# Fitting a helical minibinder to a SnoaL-like domain

How do you cover a greasy surface while also satisfying the charges beside it? That is the problem posed by this site on a SnoaL-like domain-containing protein from Pucciniales. The target offers a helix rich in methionine, leucine and aromatic side chains, next to a polar region dominated by lysine and arginine.

Here is the target: MENPVTDVENVIRSLTEPNKASTMGMNVEKYFTEDAVLYHPFFRVTGRGGIKGIYKTLRMGTIDQKIEFHAVMFNEDKTQVTVDLTEHMNARGVPQQSGRVGLRLIVRLHLIHDTDGKYRVTKQEDNFSSDSAAIGLPVMPGLSSMVRVMKMLSGLYIGGLGNFFLSRGWFGQ

And here is our starting binder, 78 residues forming two helices: SKLKKFAQAAATAIYNYLMAMLKDYHKDLQGELKEAIEEGNKKEAKETQGDIDDTEAGMAFLVLLHASIRRMIERNLN

Predicted complex (target, then binder):
């Protein structure tokens, strides 16, 4: 990006809002350094290839994403930005009227001034808002055998499918 | 048993959801591939074809994973 202060919102939109997976992949190549890292509450990846895999996984599971920006805050030398945003999206394969969700995130980006004069992301840190209802799993004791079975099955399917895509080189492996 | 019947129904619902997700993504990738070919974008076409191949392999794997999980339920729940 030429000027982080004026550009960062459009960069975030370009990484998230296109419905074409190839467009997202191209924008990851454009805006991240080769050795960039992405830290998320549930996973971490290293390298631009792994970050591209994460954004493809986002598009595999979700569609029609729109970003609502609440605040954009820079450190003094403009090499760190904190973005308070909400991702609005549909679960893929679910009817749009019943599948629309919002996820509030605090995203930190670490920027470097690259040798070609452009700023690129070298580290992305995703954080859930402490009051985010979208990820506030019910703090209920899982006392029902049915809830335990559902959690176990979800883990087996998601873990198995995730390991399969890992073996295909998605996530920088 | 009721728990076994619930577990089989839940497994099938999760499988059906994940398969529908993969099929919809696969459909969109087919459209992206067609566009890339029409535009003469060889790099995008190659990358998109790789994603299609991975998604198709993922669907085949999910079929086997689902069969394996159903067998586990039959053996371990009464």
């Amino acid at each position: 990006m030429e000027n982080p202060v004026t550009d960062v919102e459009n960069v975030i939109r370009s990484l998230t809002e296109p419905n074409k997976a190839s467009t997202m992949g191209m924008n990851v190549e454009k805006y991240f350094t080769e050795d960039a890292v992405l830290y998320h509450p549930f996973f971490r990846v290293t390298g631009r290839g792994g970050i591209k895999g994460i954004y493809k996984t986002l598009r595999m599971g979700t569609i029609d994403q729109k970003i609502e920006f609440h605040a954009v805050m820079f450190n003094e030398d403009k090499t760190q930005v904190t973005v308070d945003l909400t991702e609005h999206m549909n679960a893929r394969g679910v009817p749009q009227q019943s599948g629309r969700v919002g996820l509030r995130l605090i995203v930190r980006l670490h920027l470097i001034h690259d040798t070609d004069g452009k700023y690129r992301v070298t580290k992305q840190e995703d954080n859930f808002s402490s009051d985010s209802a979208a990820i506030g799993l019910p703090v209920m004791p899982g006392l029902s055998s049915m809830v335990r079975v559902m959690k176990m099955l979800s883990g087996l399917y998601i873990g198995g499918l995730g390991n399969f895509f890992l073996s295909r080189g998605w996530f920088g492996q | 048993s009721k728990l076994k019947k619930f577990a089989q129904a839940a497994a099938t619902a999760i499988y059906n959801y994940l398969m529908a997700m993969l099929k919809d993504y696969h459909k969109d990738l087919q459209g992206e591939l067609k566009e890339a070919i029409e535009e003469g974008n060889k790099k995008e076409a190659k990358e998109t074809q790789g994603d299609i191949d991975d998604t198709e392999a993922g669907m085949a794997f999910l079929v086997l994973l689902h069969a394996s999980i159903r067998r586990m339920i039959e053996r371990n729940l009464n």

Every structure and outcome here is a prediction, untested by experiment. We build each mutant on the running best and compare the two.

## Around the target's Arg92

We begin with Y25E+E32Y+D54E+A57L, which ranks worse than the start. The binder's Tyr25 lies against target Ala21, Arg59, Met60 and Arg92. Glutamate pairs with those arginines but leaves Ala21, while binder Tyr32 loses the hydrogen bonds that Glu32 makes to target Ala21 and Ser22. The new salt bridges may not repay these losses.

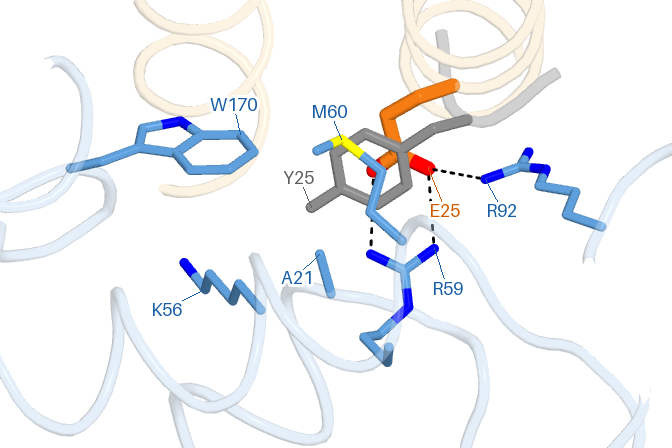
Y25E, with the old side chain gray, the new one orange, and target residues including Arg59, Met60 and Arg92 blue. In every panel, a dashed line is a polar contact in that particular model; a bond that most other predictions lack is treated as absent in the text.

A11I+D28R is predicted to impair binding. Binder Ile11 reaches target Leu153 but loses the backbone hydrogen bond to Tyr157. At binder position 28, a salt bridge to target Arg92 gives way to a positive side chain that only grazes it, plausibly a poor exchange.

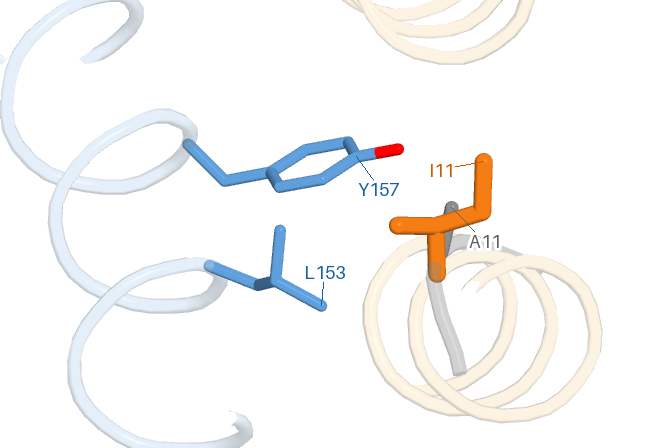
A11I beside target Leu153 and Tyr157.

With A11I+M21R+Y25H+L62Q, the design comes out far behind in the prediction. The original residues cover hydrophobic parts of the target, including Met60 and Tyr157, so added polarity could be costly. But the mutant cannot be placed reliably, leaving no new contacts to examine.

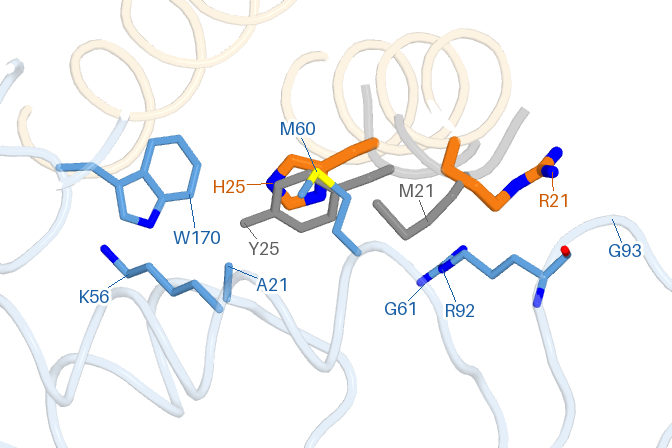
Y25H and M21R, with target Ala21, Met60, Gly61 and Arg92.

Y25E+D54Q is inferior by the score. Binder Glu25 again trades ring packing for salt bridges, and the binder's Met21 again loses target Arg92. Gln54 hydrogen-bonds to target Arg168 but gives up aspartate's charge pairing there and its contact with Trp170. Either mutation could be responsible.

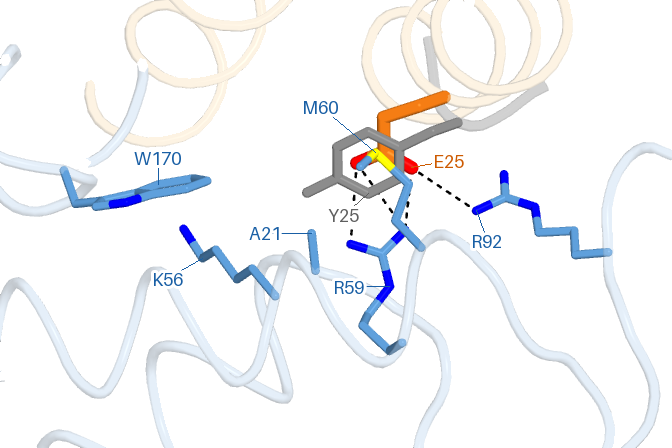
Y25E among target Arg59, Met60 and Arg92.

A7V+Y25F is expected to enhance affinity, and becomes the running best. Binder Phe25 keeps tyrosine's packing partners, suggesting that the hydroxyl is dispensable. Val7 settles against target Val149 and Leu153, which alanine hardly reaches, although binder Leu3 loses Val149. We cannot divide the credit between the mutations.

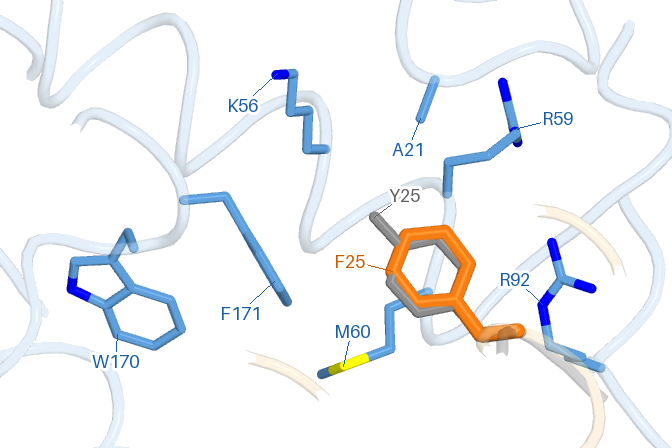
Y25F with target Ala21, Arg59, Met60 and Arg92.

## Near the target's Lys52 and Lys56

Next, F25L+E47V ranks worse. Binder Leu25 retains target Met60 and Arg92 and finds Phe171, but loses Ala21 and Arg59. Val47 touches target Gln173 in place of glutamate's salt bridges to Lys52 and Lys56. The binder's Glu32 also loses its hydrogen bonds to target Ser22.

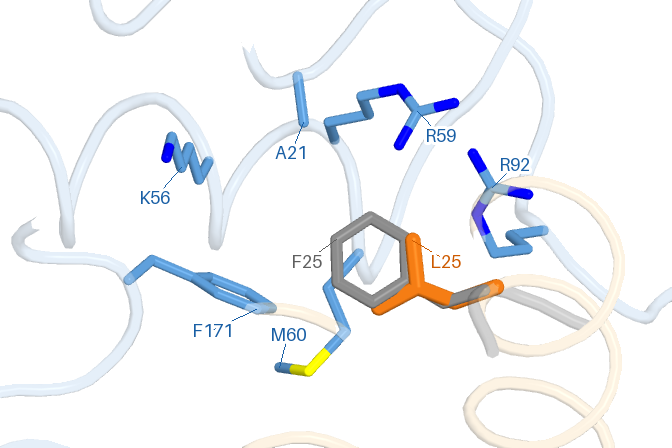
F25L near target Met60, Arg92 and Phe171.

E47P+D51L comes out about level in the prediction, so the running best stays. Binder Pro47 makes no lasting contact, and Leu51 rests against target Lys56 and Trp170. Both positions lose their salt bridges to the target's lysines. Perhaps those pairs contribute little, as is common for exposed charges, or perhaps the new packing compensates.

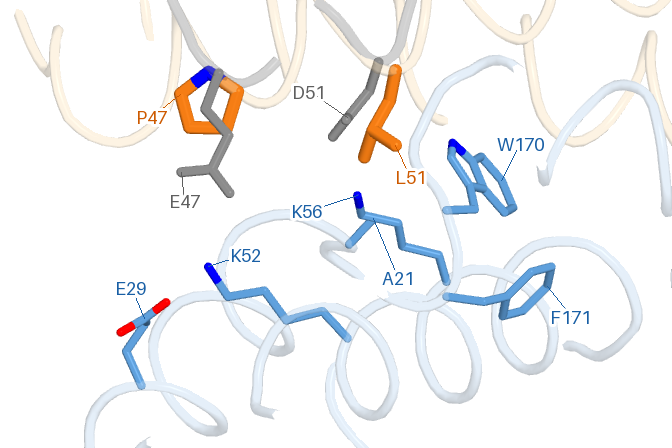
D51L and E47P, with target Glu29, Lys52, Lys56 and Trp170.

## From the target's Phe164 to the Arg92 loop

D24S+A57L+G58A+L77F is superior by the score, and we carry all four forward. Binder Ser24 replaces a salt bridge to target Arg92 with hydrogen bonds. Leu57 keeps target Phe164 while losing Arg168, and Phe77 brushes target Met152. Ala58 sets a methyl group against target Phe164 and Phe165, which glycine scarcely touches. Alanine also favors a helix, an appealing explanation, though nothing isolates it.

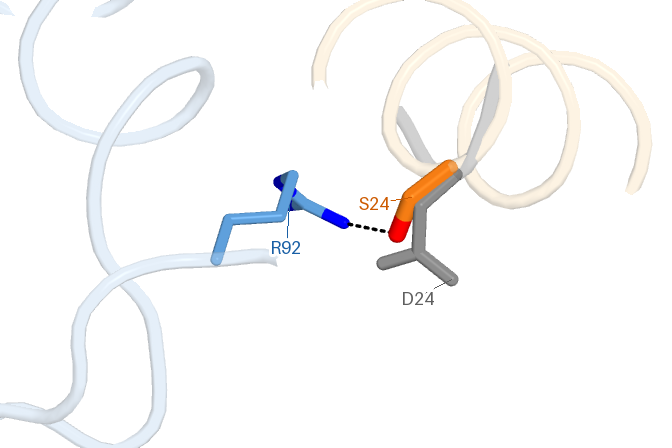
D24S beside target Arg92.

V7A+S24D restores two starting residues and is predicted to improve binding, giving a new running best. Binder Asp24 recovers its salt bridge to target Arg92. Ala7 gives up valine's packing, but binder Leu3 now lies against target Ser145, Met146 and Val149. So a mutation that arrives in a successful group need not be worth keeping.

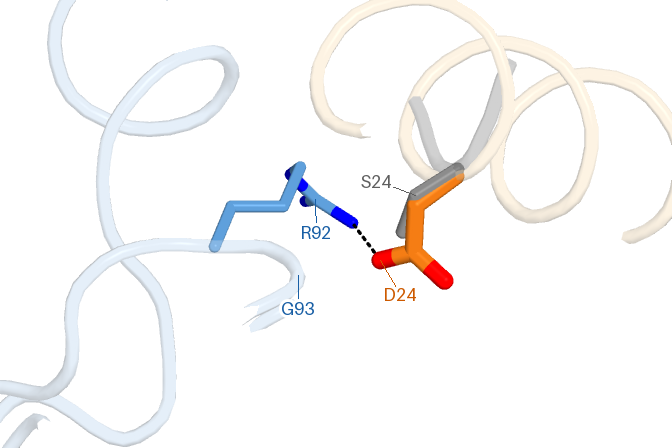
S24D with target Arg92 and Gly93.

L22A+F25R+L29Q+E32N ranks far worse. In the running best, binder Leu22 and Phe25 cover target Met60, and Glu32 hydrogen-bonds to target Ala21 and Ser22. The mutant has no dependable modelled position, so we can only suspect that lost packing and an arginine among target arginines are to blame.

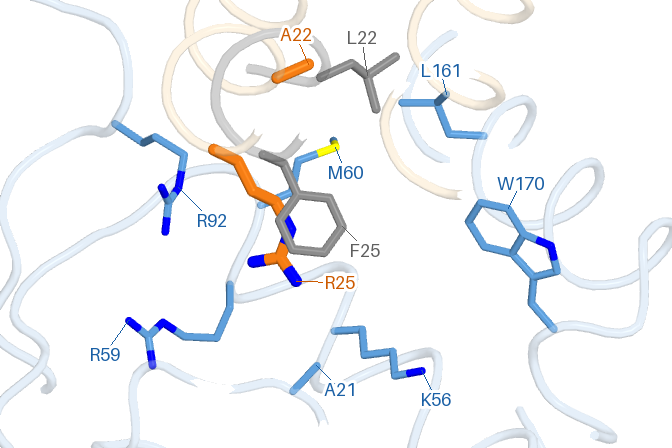
F25R and L22A, with target Arg59, Met60 and Arg92.

## Along the target's hydrophobic helix

I14T+F61H is expected to reduce affinity. Binder Ile14 spans target Met150, Leu153 and Tyr157, whereas threonine keeps only Tyr157. His61 stays against target Phe164 and swaps packing at Gly160 for a hydrogen bond to its backbone. Both mutations bring polar groups onto a greasy surface, where shedding water may cost more than it returns.

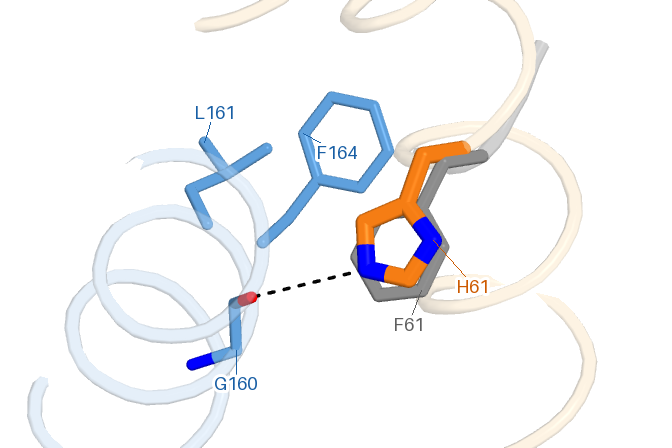
F61H against target Gly160, Leu161 and Phe164.

For A10I+A58N, the ranking is far worse. Binder Ile10 gains packing with target Met150 and Leu153, while binder Ile14 loses Met150. Asn58 still touches target Phe164 and Phe165, but offers those rings an amide in place of a methyl. Crowding or buried polarity could explain the drop.

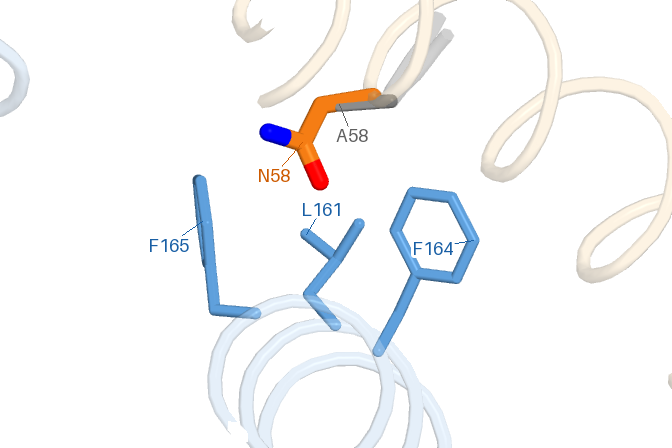
A58N beside target Leu161, Phe164 and Phe165.

## The polar edge and the aromatic patch

E32Y+A58M comes out behind in the prediction. Binder Tyr32 leans on target Asn19 and Lys20, without glutamate's hydrogen bonds to Ala21 and Ser22. Met58 keeps target Phe165 but exchanges Phe164 for Trp170. It may simply be too long for the space alanine occupies.

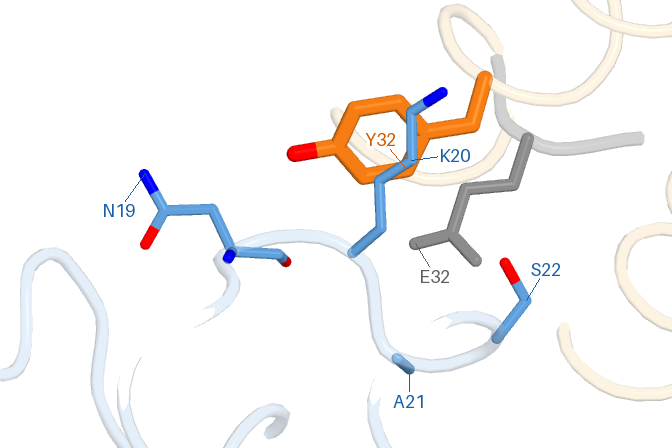
E32Y with target Asn19, Lys20, Ala21 and Ser22.

Now take L3Q+E47Y+D51Y+L65F, which is inferior by the score. Binder Gln3 loses most of leucine's contact around target Val149. The tyrosines replace salt bridges with packing, and Phe65 adds target Leu156. Meanwhile, binder Ala11 loses its backbone hydrogen bond to target Tyr157, and binder Leu22 leaves target Met60. The extra bulk may disturb the wider fit.

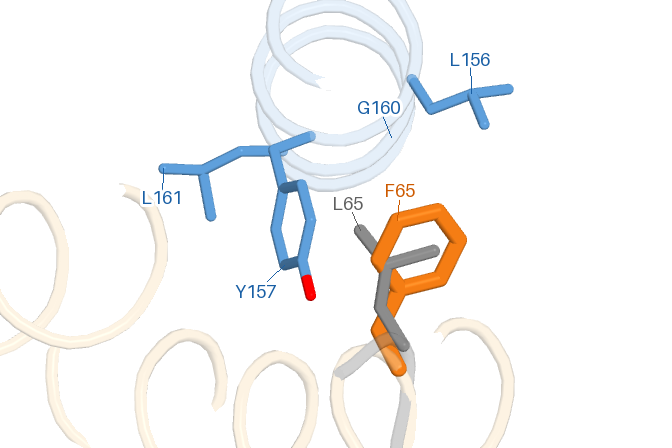
L65F near target Leu156, Tyr157 and Gly160.

A58R+I69Y is predicted to impair binding greatly. Binder Arg58 leaves target Phe164 and stretches to Met60 and Phe171, bringing charge among nonpolar groups. Tyr69 keeps isoleucine's partners and adds a hydrogen bond to the target's Leu156 backbone. However, binder Ala11 and Asp54 lose their hydrogen bonds to target Tyr157 and Trp170, respectively, hinting at disruption beyond the mutated sites.

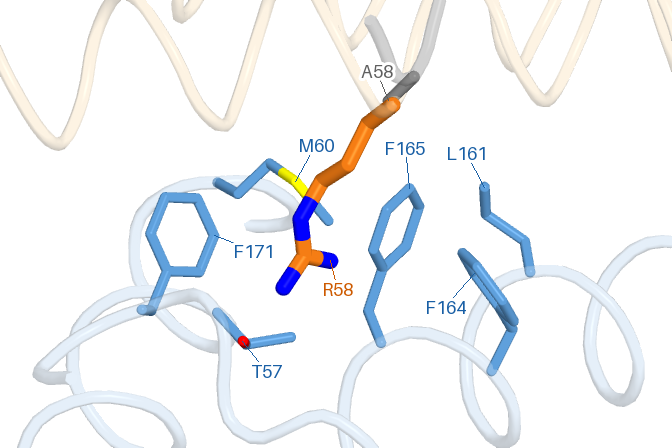
A58R among target Met60, Phe164, Phe165 and Phe171.

Y17I+L57M falls far behind in the prediction. Binder Ile17 loses tyrosine's faint contact with the target's Arg92 loop, and Met57 meets target Arg168 instead of Phe164. Binder Ala58 also loses Phe164, and Asp54 its hydrogen bond to target Trp170. Rearrangement of this aromatic patch may be part of the cost.

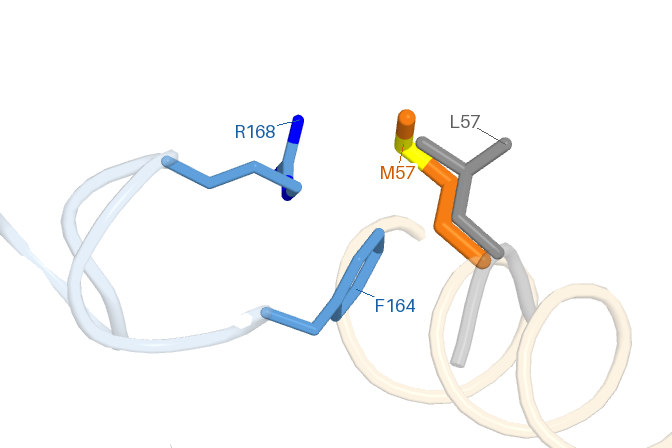
L57M with target Phe164 and Arg168.

With L22V+E32Q, we expect affinity to be sharply reduced. The binder's shorter Val22 hardly reaches target Met60. Gln32 stays against target Lys20 but loses the hydrogen bonds to Ala21 and Ser22. Since glutamine is nearly glutamate's size, that spot may prefer a charged acceptor, though the lost packing could matter as much.

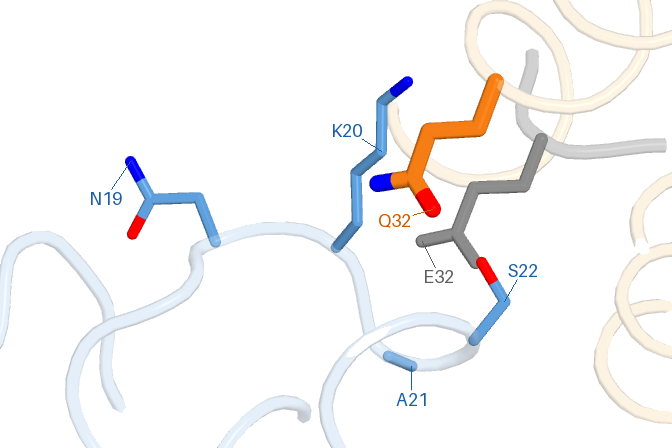
E32Q beside target Asn19, Lys20, Ala21 and Ser22.

## The whole interface

The overall best is the mutant left by V7A+S24D. It differs from the start by Y25F+A57L+G58A+L77F and ranks far better than it, with a confidently predicted interface.

Its sequence is: SKLKKFAQAAATAIYNYLMAMLKDFHKDLQGELKEAIEEGNKKEAKETQGDIDDTELAMAFLVLLHASIRRMIERNFN

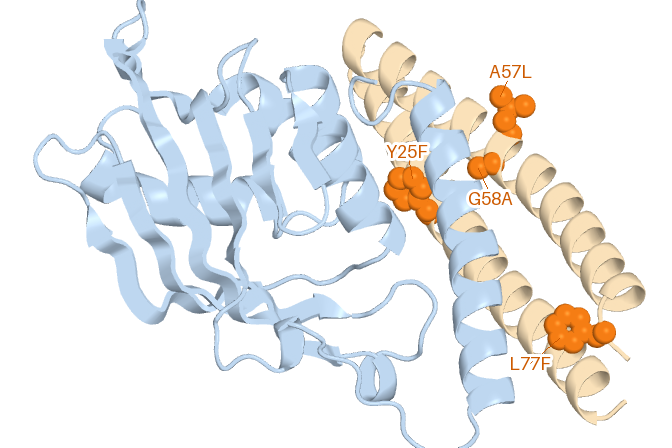
The final complex, with the target pale blue, the binder pale orange, and side chains that differ from the start as orange spheres.

So what does this target want? Because mutations come in groups, preferences at single positions remain inferences. The predictions favor a continuous nonpolar face: binder Leu3, Phe6, Ile14, Leu18, Phe61, Leu62, Leu65, Ile69, Ile73 and Phe77 cover the target's hydrophobic helix, while Ala11 and His66 hydrogen-bond to its Tyr157. Against target Phe164 and Phe165, they favor the binder pair of Leu57 and small Ala58. Around target Met60, they favor binder Met21, Leu22 and a phenyl ring at 25.

At the polar edge, the favored binder keeps Asp24 and Asp28 for target Arg92, Glu32 for target Ala21 and Ser22, and Asp54 for target Arg168 and Trp170. Its charges at 47 and 51 appear more negotiable.

The predictions argue against charge at binder position 25, anything larger than alanine at 58, replacing Glu32, and adding polar groups to the greasy face. Above all, they suggest weighing each new contact against the ones it displaces.